# Reading the interface between an antibody Fv and the toxin RelE

The starting design is an antibody Fv modelled against the addiction module toxin RelE from Bacillota, possibly a single domain of it.

Target: MVKIANKFDSSNPLTKEMNELVNKFIAGNSNPGVGSKHLFNGVYELRSRNGARVYYRMVDDTMEILGKSDKNTQQKVIDILMKMYD

Starting design: VH: QVQLVQSGAEVKKPGASVKVSCKASGYTSGISVIHWVRQAPGQGLEWMGTINDYIDLTNYAQKFQGRVSMTRDTSTSTVYMELSSLRYEDTAVYYCARNDYSYDSESDRIYYYYFAYWGQGTLVTVSS VL: QSVLTQPASVSGSPGQSITISCTGTSSDDFGDYRVSWYQQHPGKAPKLMIYENSNRPSGVSSRFSGSKSGNTASLTISGLQAEDEADYYCFSSLGSNRRVFGGGTKLTVL

This is the structural model for those sequences.
Amino acid sequence: MVKIANKFDSSNPLTKEMNELVNKFIAGNSNPGVGSKHLFNGVYELRSRNGARVYYRMVDDTMEILGKSDKNTQQKVIDILMKMYD
Amino acid sequence: QVQLVQSGAEVKKPGASVKVSCKASGYTSGISVIHWVRQAPGQGLEWMGTINDYIDLTNYAQKFQGRVSMTRDTSTSTVYMELSSLRYEDTAVYYCARNDYSYDSESDRIYYYYFAYWGQGTLVTVSS
Amino acid sequence: QSVLTQPASVSGSPGQSITISCTGTSSDDFGDYRVSWYQQHPGKAPKLMIYENSNRPSGVSSRFSGSKSGNTASLTISGLQAEDEADYYCFSSLGSNRRVFGGGTKLTVL
Repeated sequence: MVKIANKFDSSNPLTKEMNELVNKFIAGNSNPGVGSKHLFNGVYELRSRNGARVYYRMVDDTMEILGKSDKNTQQKVIDILMKMYD
Repeated sequence: QVQLVQSGAEVKKPGASVKVSCKASGYTSGISVIHWVRQAPGQGLEWMGTINDYIDLTNYAQKFQGRVSMTRDTSTSTVYMELSSLRYEDTAVYYCARNDYSYDSESDRIYYYYFAYWGQGTLVTVSS
Repeated sequence: QSVLTQPASVSGSPGQSITISCTGTSSDDFGDYRVSWYQQHPGKAPKLMIYENSNRPSGVSSRFSGSKSGNTASLTISGLQAEDEADYYCFSSLGSNRRVFGGGTKLTVL
């Protein structure tokens, strides 16, 4: 799993939002702030209105969380994921 | 809360087809993985196939390949299972079932609950 | 025939502990797969009792426990009660086309 260390601890306001994003997605009761976007090679991105990003893939019928970012670190995390899963 | 409601019992002749519906409520988007499992009278549970709505993937047990078709209507949150060329041994209760998931944010681990929710079952009787 | 072997029946008296086994073949590397357990009362849909080898869903009594070692998964019911009398199935996904239930075990409470 790829994330910016210390940026997603309890002191980061996006940490709660990222956890809520994942929980809302897997529950299937999505709200207008929750969307999924295909990036490459079966890697997907969940986004929140306030800049939380969660990256995942489906392996058969299982979801794997691959990484997390905010808006500012998005490209760095995506570049790492592309090297791993491209 | 997830609920799965199936269509009513059916009586069919050998050689016919049957199409059973399974309507989900409580989860209208996100990960939706629906399975079909049947149980002949006095027998055990038998997995028939899985439809994964999220990645548009359908997988069938080899035994049913060529006779089973699983489809979905996302506008009504309904999944269908159609079994063709029915035989007497296809007499069974047919269940739909759905996975659930939970997320542990401390470990970033997703826990998988296979067949967490079950429909009430649909009896299909094949007789002449 | 199921590739997951369970005893056809087990019995116990109220208050006892019983264990139901679920054994895979060595050729399937069953030790690497996650197992779930289901309880089914007559005329009812199955109910999930154990997921991912040993975890209980919310609402399932702590009298139910699961474990897995090598090619054998086990469901243990402690403090046996009359309502535990049911059929029990193990399940594992051995691949996208190989999702398999055990043959089932009838538990009788004497």

All structures and binding outcomes here come from computer prediction, not measurement. Numbering runs sequentially along each chain. Binder residues are marked HC (heavy chain) or LC (light chain), and unmarked residues belong to the target.

The heavy chain makes most of the contact. CDR-H1 and CDR-H2 sit against Phe25, Gly28 and the strand residues Tyr56 and Met58. CDR-H3 reaches across the helix bearing Asn19, Val22 and Ile26, and over Met63, Ile65 and Lys68. LC Arg99 forms salt bridges with the loop residues Asp60 and Asp61.

Each step is compared with the reference, the best design so far.

## Step 1: HC Val102 and HC Arg103

With valine in place of HC Ser102 and arginine in place of HC Tyr103, predicted affinity sinks far below the reference. HC Ser102 only grazes Ile26, but HC Tyr103 lies against Asn19, Val22, Asn23 and Ile65 and hydrogen bonds to Lys68. The variant has no reliable pose. Arginine may be a poor neighbour for the positively charged lysine.

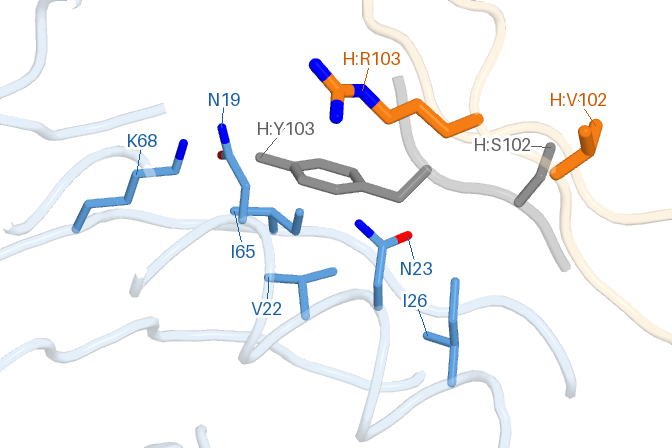
HC Arg103 and HC Val102 laid onto the earlier pose near Val22, Ile26 and Lys68, with old side chains gray, new ones orange and target residues blue. In every panel, a dashed line is a polar contact in that particular model; the discussion ignores those that don't recur across predictions.

## Step 2: HC Val30 and HC Gln103

Valine in place of HC Gly30, with glutamine in place of HC Tyr103, is predicted to be much weaker than the reference. No clear placement emerges. Glutamine can hydrogen bond but lacks a ring to lay against the helix, while valine restricts the backbone where glycine skims Phe25 and Gly28. Either could be responsible.

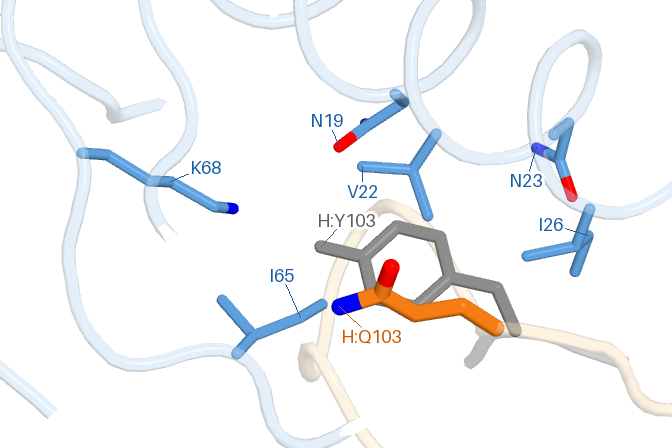
HC Gln103 superimposed on the earlier pose beside Asn19, Val22 and Lys68.

## Step 3: HC Leu55 and HC Phe112

Here we examine leucine in place of HC Ile55 and phenylalanine in place of HC Tyr112. Predicted binding is essentially unaffected, and the reference stays. Leucine covers Met58 as isoleucine does. Phenylalanine keeps Thr62 and gains Asp61, but gives up the packing and backbone hydrogen bond at Met63. HC Asn52 also loses its bond to the Asp60 backbone, so these polar links seem dispensable here.

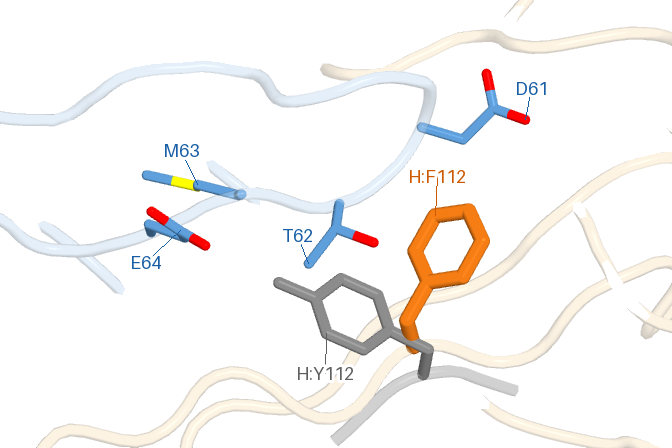
HC Phe112 beside Asp61, Thr62 and Met63.

## Step 4: HC Thr102 and LC Phe34

For threonine in place of HC Ser102 and phenylalanine in place of LC Arg34, computed affinity is far lower. The variant finds no dependable pose. The contacts do not explain this, since the serine merely brushes Ile26 and the arginine has no lasting contact with the target.

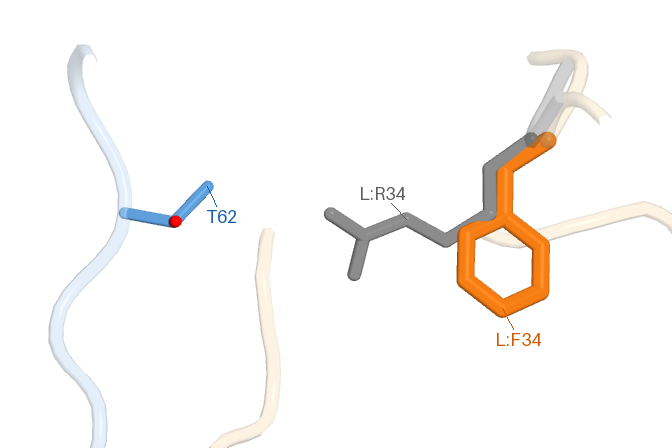
LC Phe34 laid onto the earlier pose, with Thr62.

## Step 5: HC Thr103 and HC Gly108

The prediction for threonine in place of HC Tyr103 and glycine in place of HC Asp108 is much poorer binding. No pose is well defined. In the reference, HC Asp108 rests against Met1 and forms a salt bridge with Lys68, which the tyrosine also binds. Removing the lysine's partners together plausibly frees this end of CDR-H3.

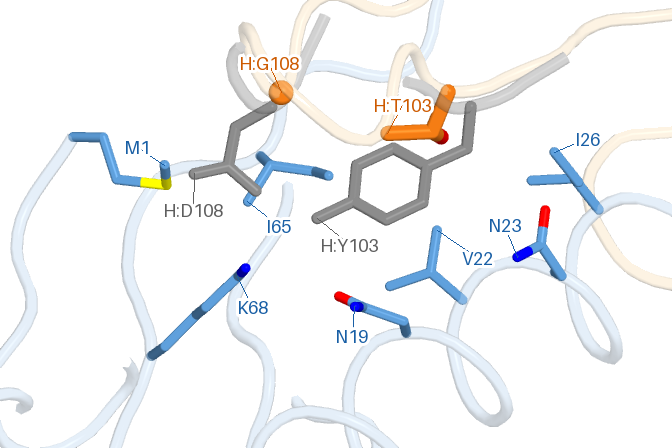
HC Thr103 and HC Gly108 superimposed on the earlier pose near Met1, Val22 and Lys68.

## Step 6: HC Val54 and HC Val110

With valine in place of HC Tyr54 and valine in place of HC Ile110, the binder is predicted to bind more tightly. This variant becomes the reference. HC Val54 still meets Tyr56 and Met58, though it loses Phe25 and the tyrosine's hydrogen bonds to Ser36 and Tyr56. HC Val110 keeps Met63 and Ile65 and adds Ile26, while HC Tyr103 leaves Ile65. Compact nonpolar side chains may settle better here, though neither change is isolated.

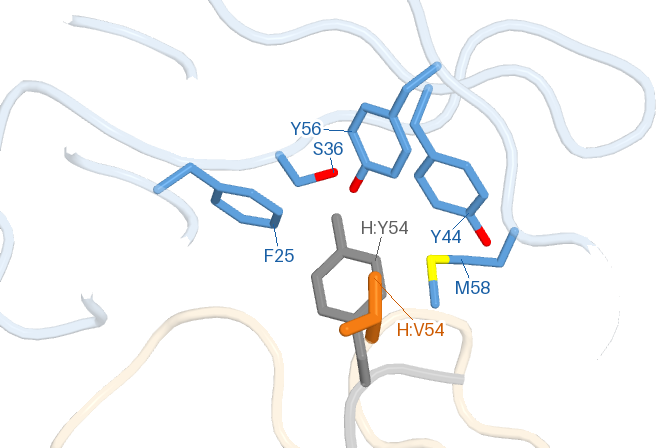
HC Val54 with Phe25, Tyr56 and Met58.

## Step 7: HC Tyr29 and HC Asp101

Given tyrosine in place of HC Ser29 and aspartate in place of HC Tyr101, affinity probably falls well below the reference. The binder docks differently. HC Tyr29 lies on Asn23, Lys24 and Ala27, replacing serine's hydrogen bond to the Gly28 backbone. HC Tyr101 covers Ile26 and bonds to the Asp61 backbone, whereas aspartate only grazes Asn23 and Ala27. A carboxylate likely suits neither nonpolar Ile26 nor acidic Asp61.

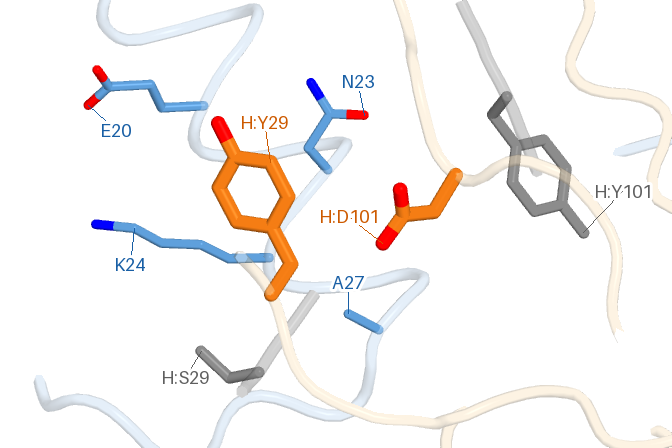
HC Tyr29 and HC Asp101 near Asn23, Lys24 and Ala27, with the old binder laid onto the new pose.

## Step 8: HC Val55 and HC Ser110

Valine in place of HC Ile55, with serine in place of HC Val110, is modelled as far weaker than the reference. Its placement is uncertain. HC Ile55 reaches Tyr44 and Met58, and valine may be too short to do so. Serine offers a small polar group to Ile26, Met63 and Ile65, which probably need a nonpolar cover.

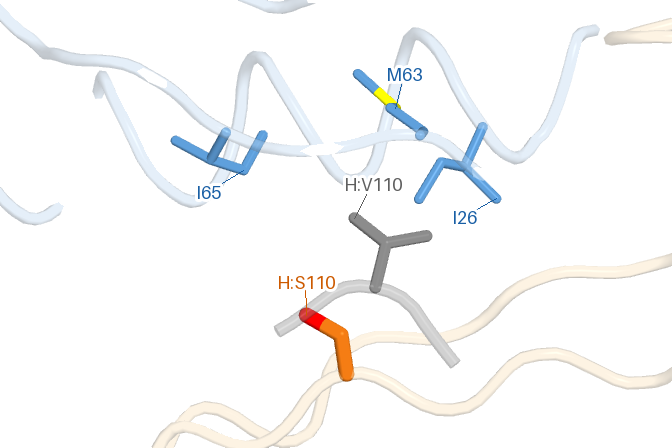
HC Ser110 laid onto the earlier pose among Ile26, Met63 and Ile65.

## Step 9: HC Asn27 and HC Pro103

Consider asparagine in place of HC Tyr27 and proline in place of HC Tyr103. Predicted binding is greatly diminished. No convincing pose forms. HC Tyr27 only brushes Asn29, so the likelier cost is at HC position 103. Proline cannot reproduce tyrosine's hydrogen bonds to Asn19 and Lys68, and it constrains the loop.

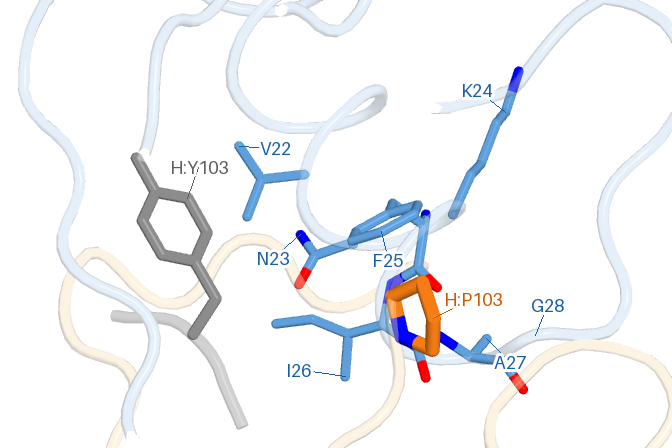
HC Pro103 superimposed on the earlier pose near Val22, Asn23 and Ile26.

## Step 10: HC Pro54 and HC Ile114

For proline in place of HC Val54 and isoleucine in place of HC Tyr114, computed affinity is higher. Both changes enter the reference. Proline trades Tyr56 and Met58 for Phe25, and its backbone hydrogen bonds to Tyr44. Isoleucine gives up tyrosine's hydrogen bond to Asp61 and hardly reaches that residue. HC Val33 also leaves Asp61, while HC Tyr112 gains it and HC Ile31 gains Met58. This repacking, perhaps helped by a stiffer CDR-H2, may outweigh the losses.

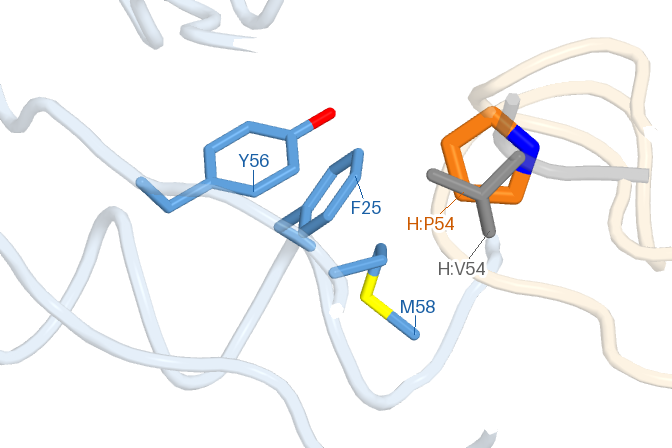
HC Pro54 with Phe25, Tyr56 and Met58.

## Step 11: HC Arg103 and LC Leu99

The prediction for arginine in place of HC Tyr103 and leucine in place of LC Arg99 is much poorer binding. The binder adopts another pose, with HC Arg103 hydrogen bonded to Tyr44 and LC Leu99 against Ala27. The tyrosine's hold on the helix and Lys68 is gone, as is the light chain's salt bridge to Asp61. Both may help orient the Fv.

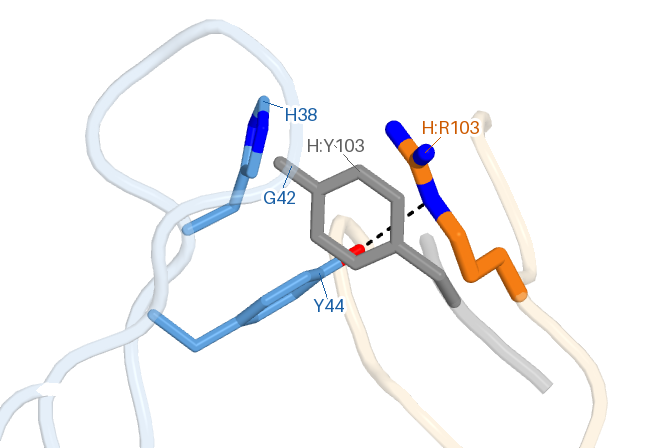
HC Arg103 near His38, Gly42 and Tyr44, with the old binder laid onto the new pose.

## Step 12: HC Asp99 and HC Tyr114

With aspartate in place of HC Asn99 and tyrosine in place of HC Ile114, the binder is expected to bind far more loosely. No reliable pose remains. HC Asn99 hydrogen bonds to Asp61, which aspartate would tend to repel. That is the likelier cause, since earlier references accommodate HC Tyr114.

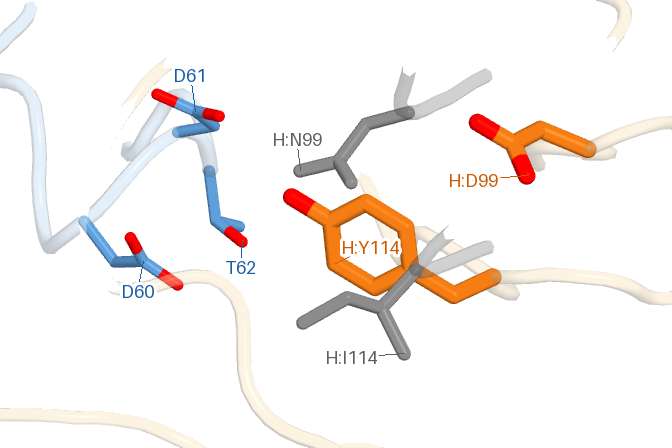
HC Tyr114 and HC Asp99 with Asp60, Asp61 and Thr62.

## Step 13: HC Asn30 and HC Val103

With asparagine in place of HC Gly30 and valine in place of HC Tyr103, predicted affinity drops far below the reference. The complex is poorly defined. Valine is nonpolar but lacks tyrosine's reach and its hydroxyl for Lys68. Asparagine may also crowd the spot beside Phe25 and Gly28.

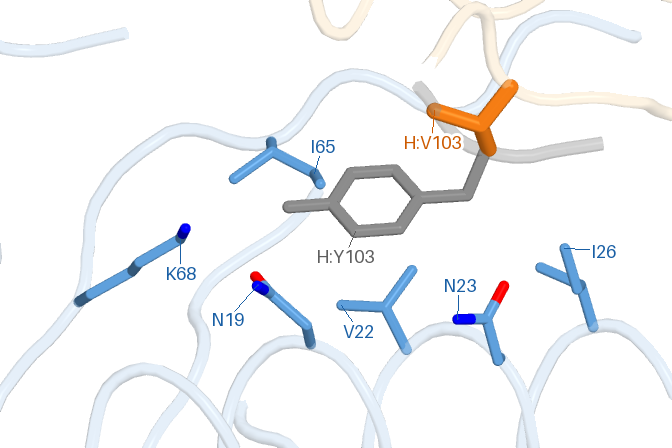
HC Val103 laid onto the earlier pose beside Asn19, Val22 and Lys68.

## Step 14: HC His27 and HC Tyr110

Histidine in place of HC Tyr27, with tyrosine in place of HC Val110, is computed to be much weaker than the reference. The variant has no settled placement. HC Tyr27's contact with Ala27 and Gly28 may suffer. At HC position 110, valine and isoleucine both fit against Met63 and Ile65, but an aromatic ring is plausibly too large.

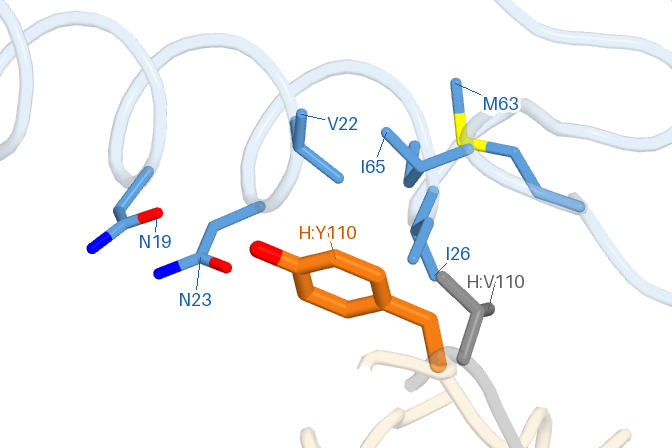
HC Tyr110 among Val22, Ile26, Met63 and Ile65.

## Step 15: HC Asn31 and HC Tyr105

Here we examine asparagine in place of HC Ile31 and tyrosine in place of HC Ser105. Modelled binding is sharply diminished. HC Ile31 nestles among Phe25, Ile26, Met58 and Met63, with a backbone hydrogen bond to Phe25. Asparagine, probably too polar for this patch, only skims Ala27 and Gly28. HC Tyr105 keeps Asn19 and bonds to Asn23, but the pose shifts, separating HC Tyr27 from Gly28, HC Asn52 from Asp60 and HC Ile55 from Tyr44.

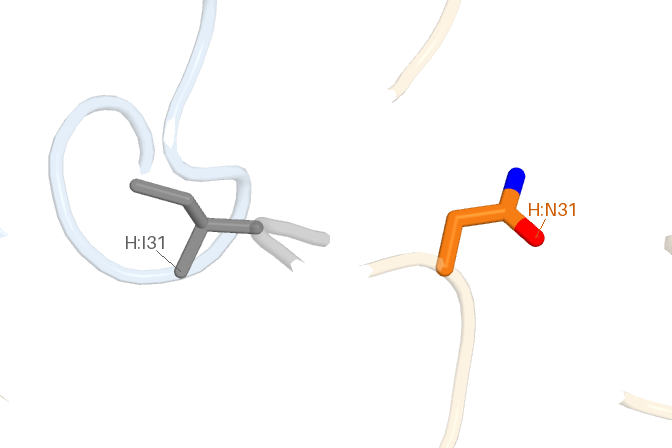
HC Asn31, with the old binder laid onto the new pose and no target residue near enough to draw.

## Step 16: HC Tyr105 and HC Arg113

For tyrosine in place of HC Ser105 and arginine in place of HC Tyr113, predicted affinity is higher. This variant becomes the reference. HC Tyr105 rests on Asn19 as serine does, and neither residue at HC position 113 holds a lasting target contact. HC Tyr27 loses Ala27, and HC Tyr103 loses its hydrogen bond to Asn19, so the contacts leave the gain unexplained. Tolerance of HC Tyr105 does point to HC Asn31 as the trouble in step 15.

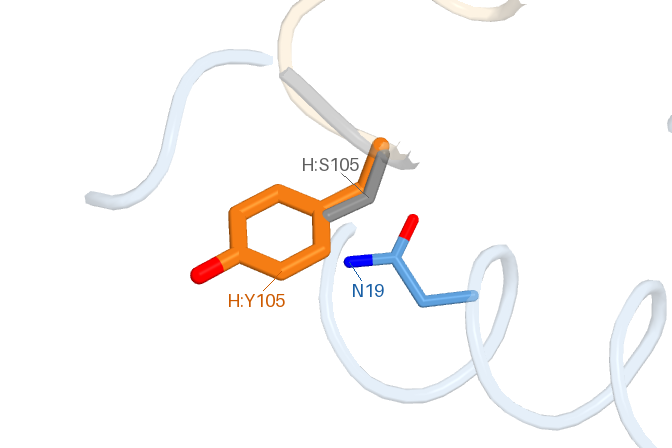
HC Tyr105 beside Asn19.

## Step 17: HC Tyr31 and HC Val101

The prediction for tyrosine in place of HC Ile31 and valine in place of HC Tyr101 is much poorer binding. HC Tyr31 makes a backbone hydrogen bond to Ile26 but abandons isoleucine's nonpolar patch, perhaps through excess bulk. HC Val101 keeps Ile26 and loses Asp61. As the pose shifts, HC Tyr112 regains Met63, but CDR-H2 loses Phe25, Met58 and Asp60.

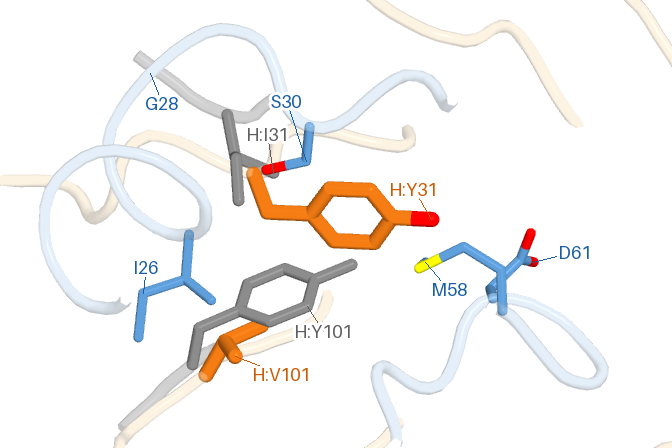
HC Tyr31 and HC Val101 near Ile26, Met58 and Asp61, with the old binder laid onto the new pose.

## Step 18: HC Ser55 and HC His101

With serine in place of HC Ile55 and histidine in place of HC Tyr101, the binder is predicted to bind far more loosely. No dependable pose appears. Serine offers little nonpolar surface to Tyr44 and Met58, and histidine may be too short to span from Ile26 to the Asp61 backbone.

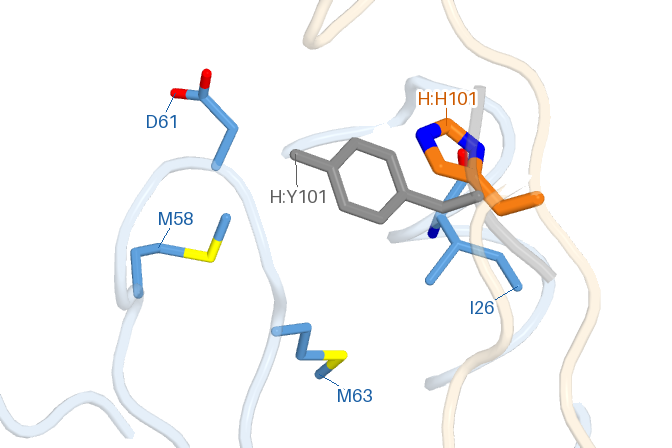
HC His101 with Ile26, Asp61 and Met63.

## The final design

The best design is the reference from step 16, carrying HC Pro54, HC Tyr105, HC Val110, HC Arg113 and HC Ile114. It is predicted to bind far better than the start, although its modelled interface is only moderately certain.

Final design: VH: QVQLVQSGAEVKKPGASVKVSCKASGYTSGISVIHWVRQAPGQGLEWMGTINDPIDLTNYAQKFQGRVSMTRDTSTSTVYMELSSLRYEDTAVYYCARNDYSYDYESDRVYYRIFAYWGQGTLVTVSS VL: QSVLTQPASVSGSPGQSITISCTGTSSDDFGDYRVSWYQQHPGKAPKLMIYENSNRPSGVSSRFSGSKSGNTASLTISGLQAEDEADYYCFSSLGSNRRVFGGGTKLTVL

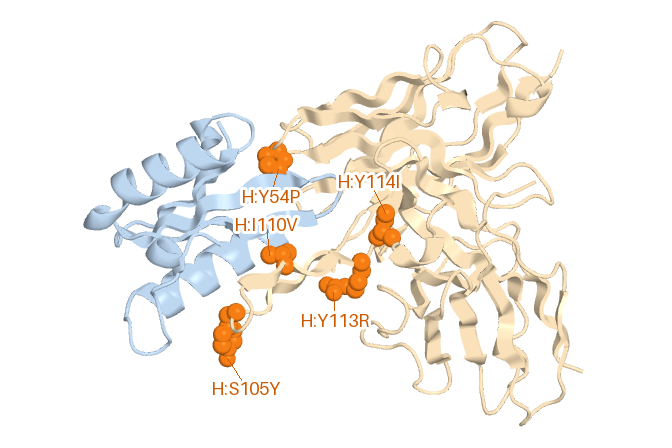
The final complex, with the target pale blue, the binder pale orange and side chains that differ from the start as orange spheres.

## What this target wants from a binder

Because changes come in pairs, preferences at single positions remain inferences. The predictions favor medium-sized nonpolar side chains over the target's hydrophobic surface: HC Ile31 on Phe25, Ile26, Met58 and Met63, isoleucine or leucine at HC position 55 on Met58, and HC Val110 on Met63 and Ile65. Compact HC Pro54 fits against Phe25.

They also favor tyrosines where packing and hydrogen bonding are wanted together. HC Tyr101 links Ile26 to the Asp61 backbone, and HC Tyr103 links the helix to Lys68. Every variant replacing either is predicted to bind much worse. At the charged sites, they favor keeping HC Asp108 opposite Lys68, and HC Asn99 and LC Arg99 opposite Asp61.

The predictions argue against polar or bulky aromatic side chains at HC positions 31 and 110, shorter ones at HC position 55, and negative charge facing Asp61.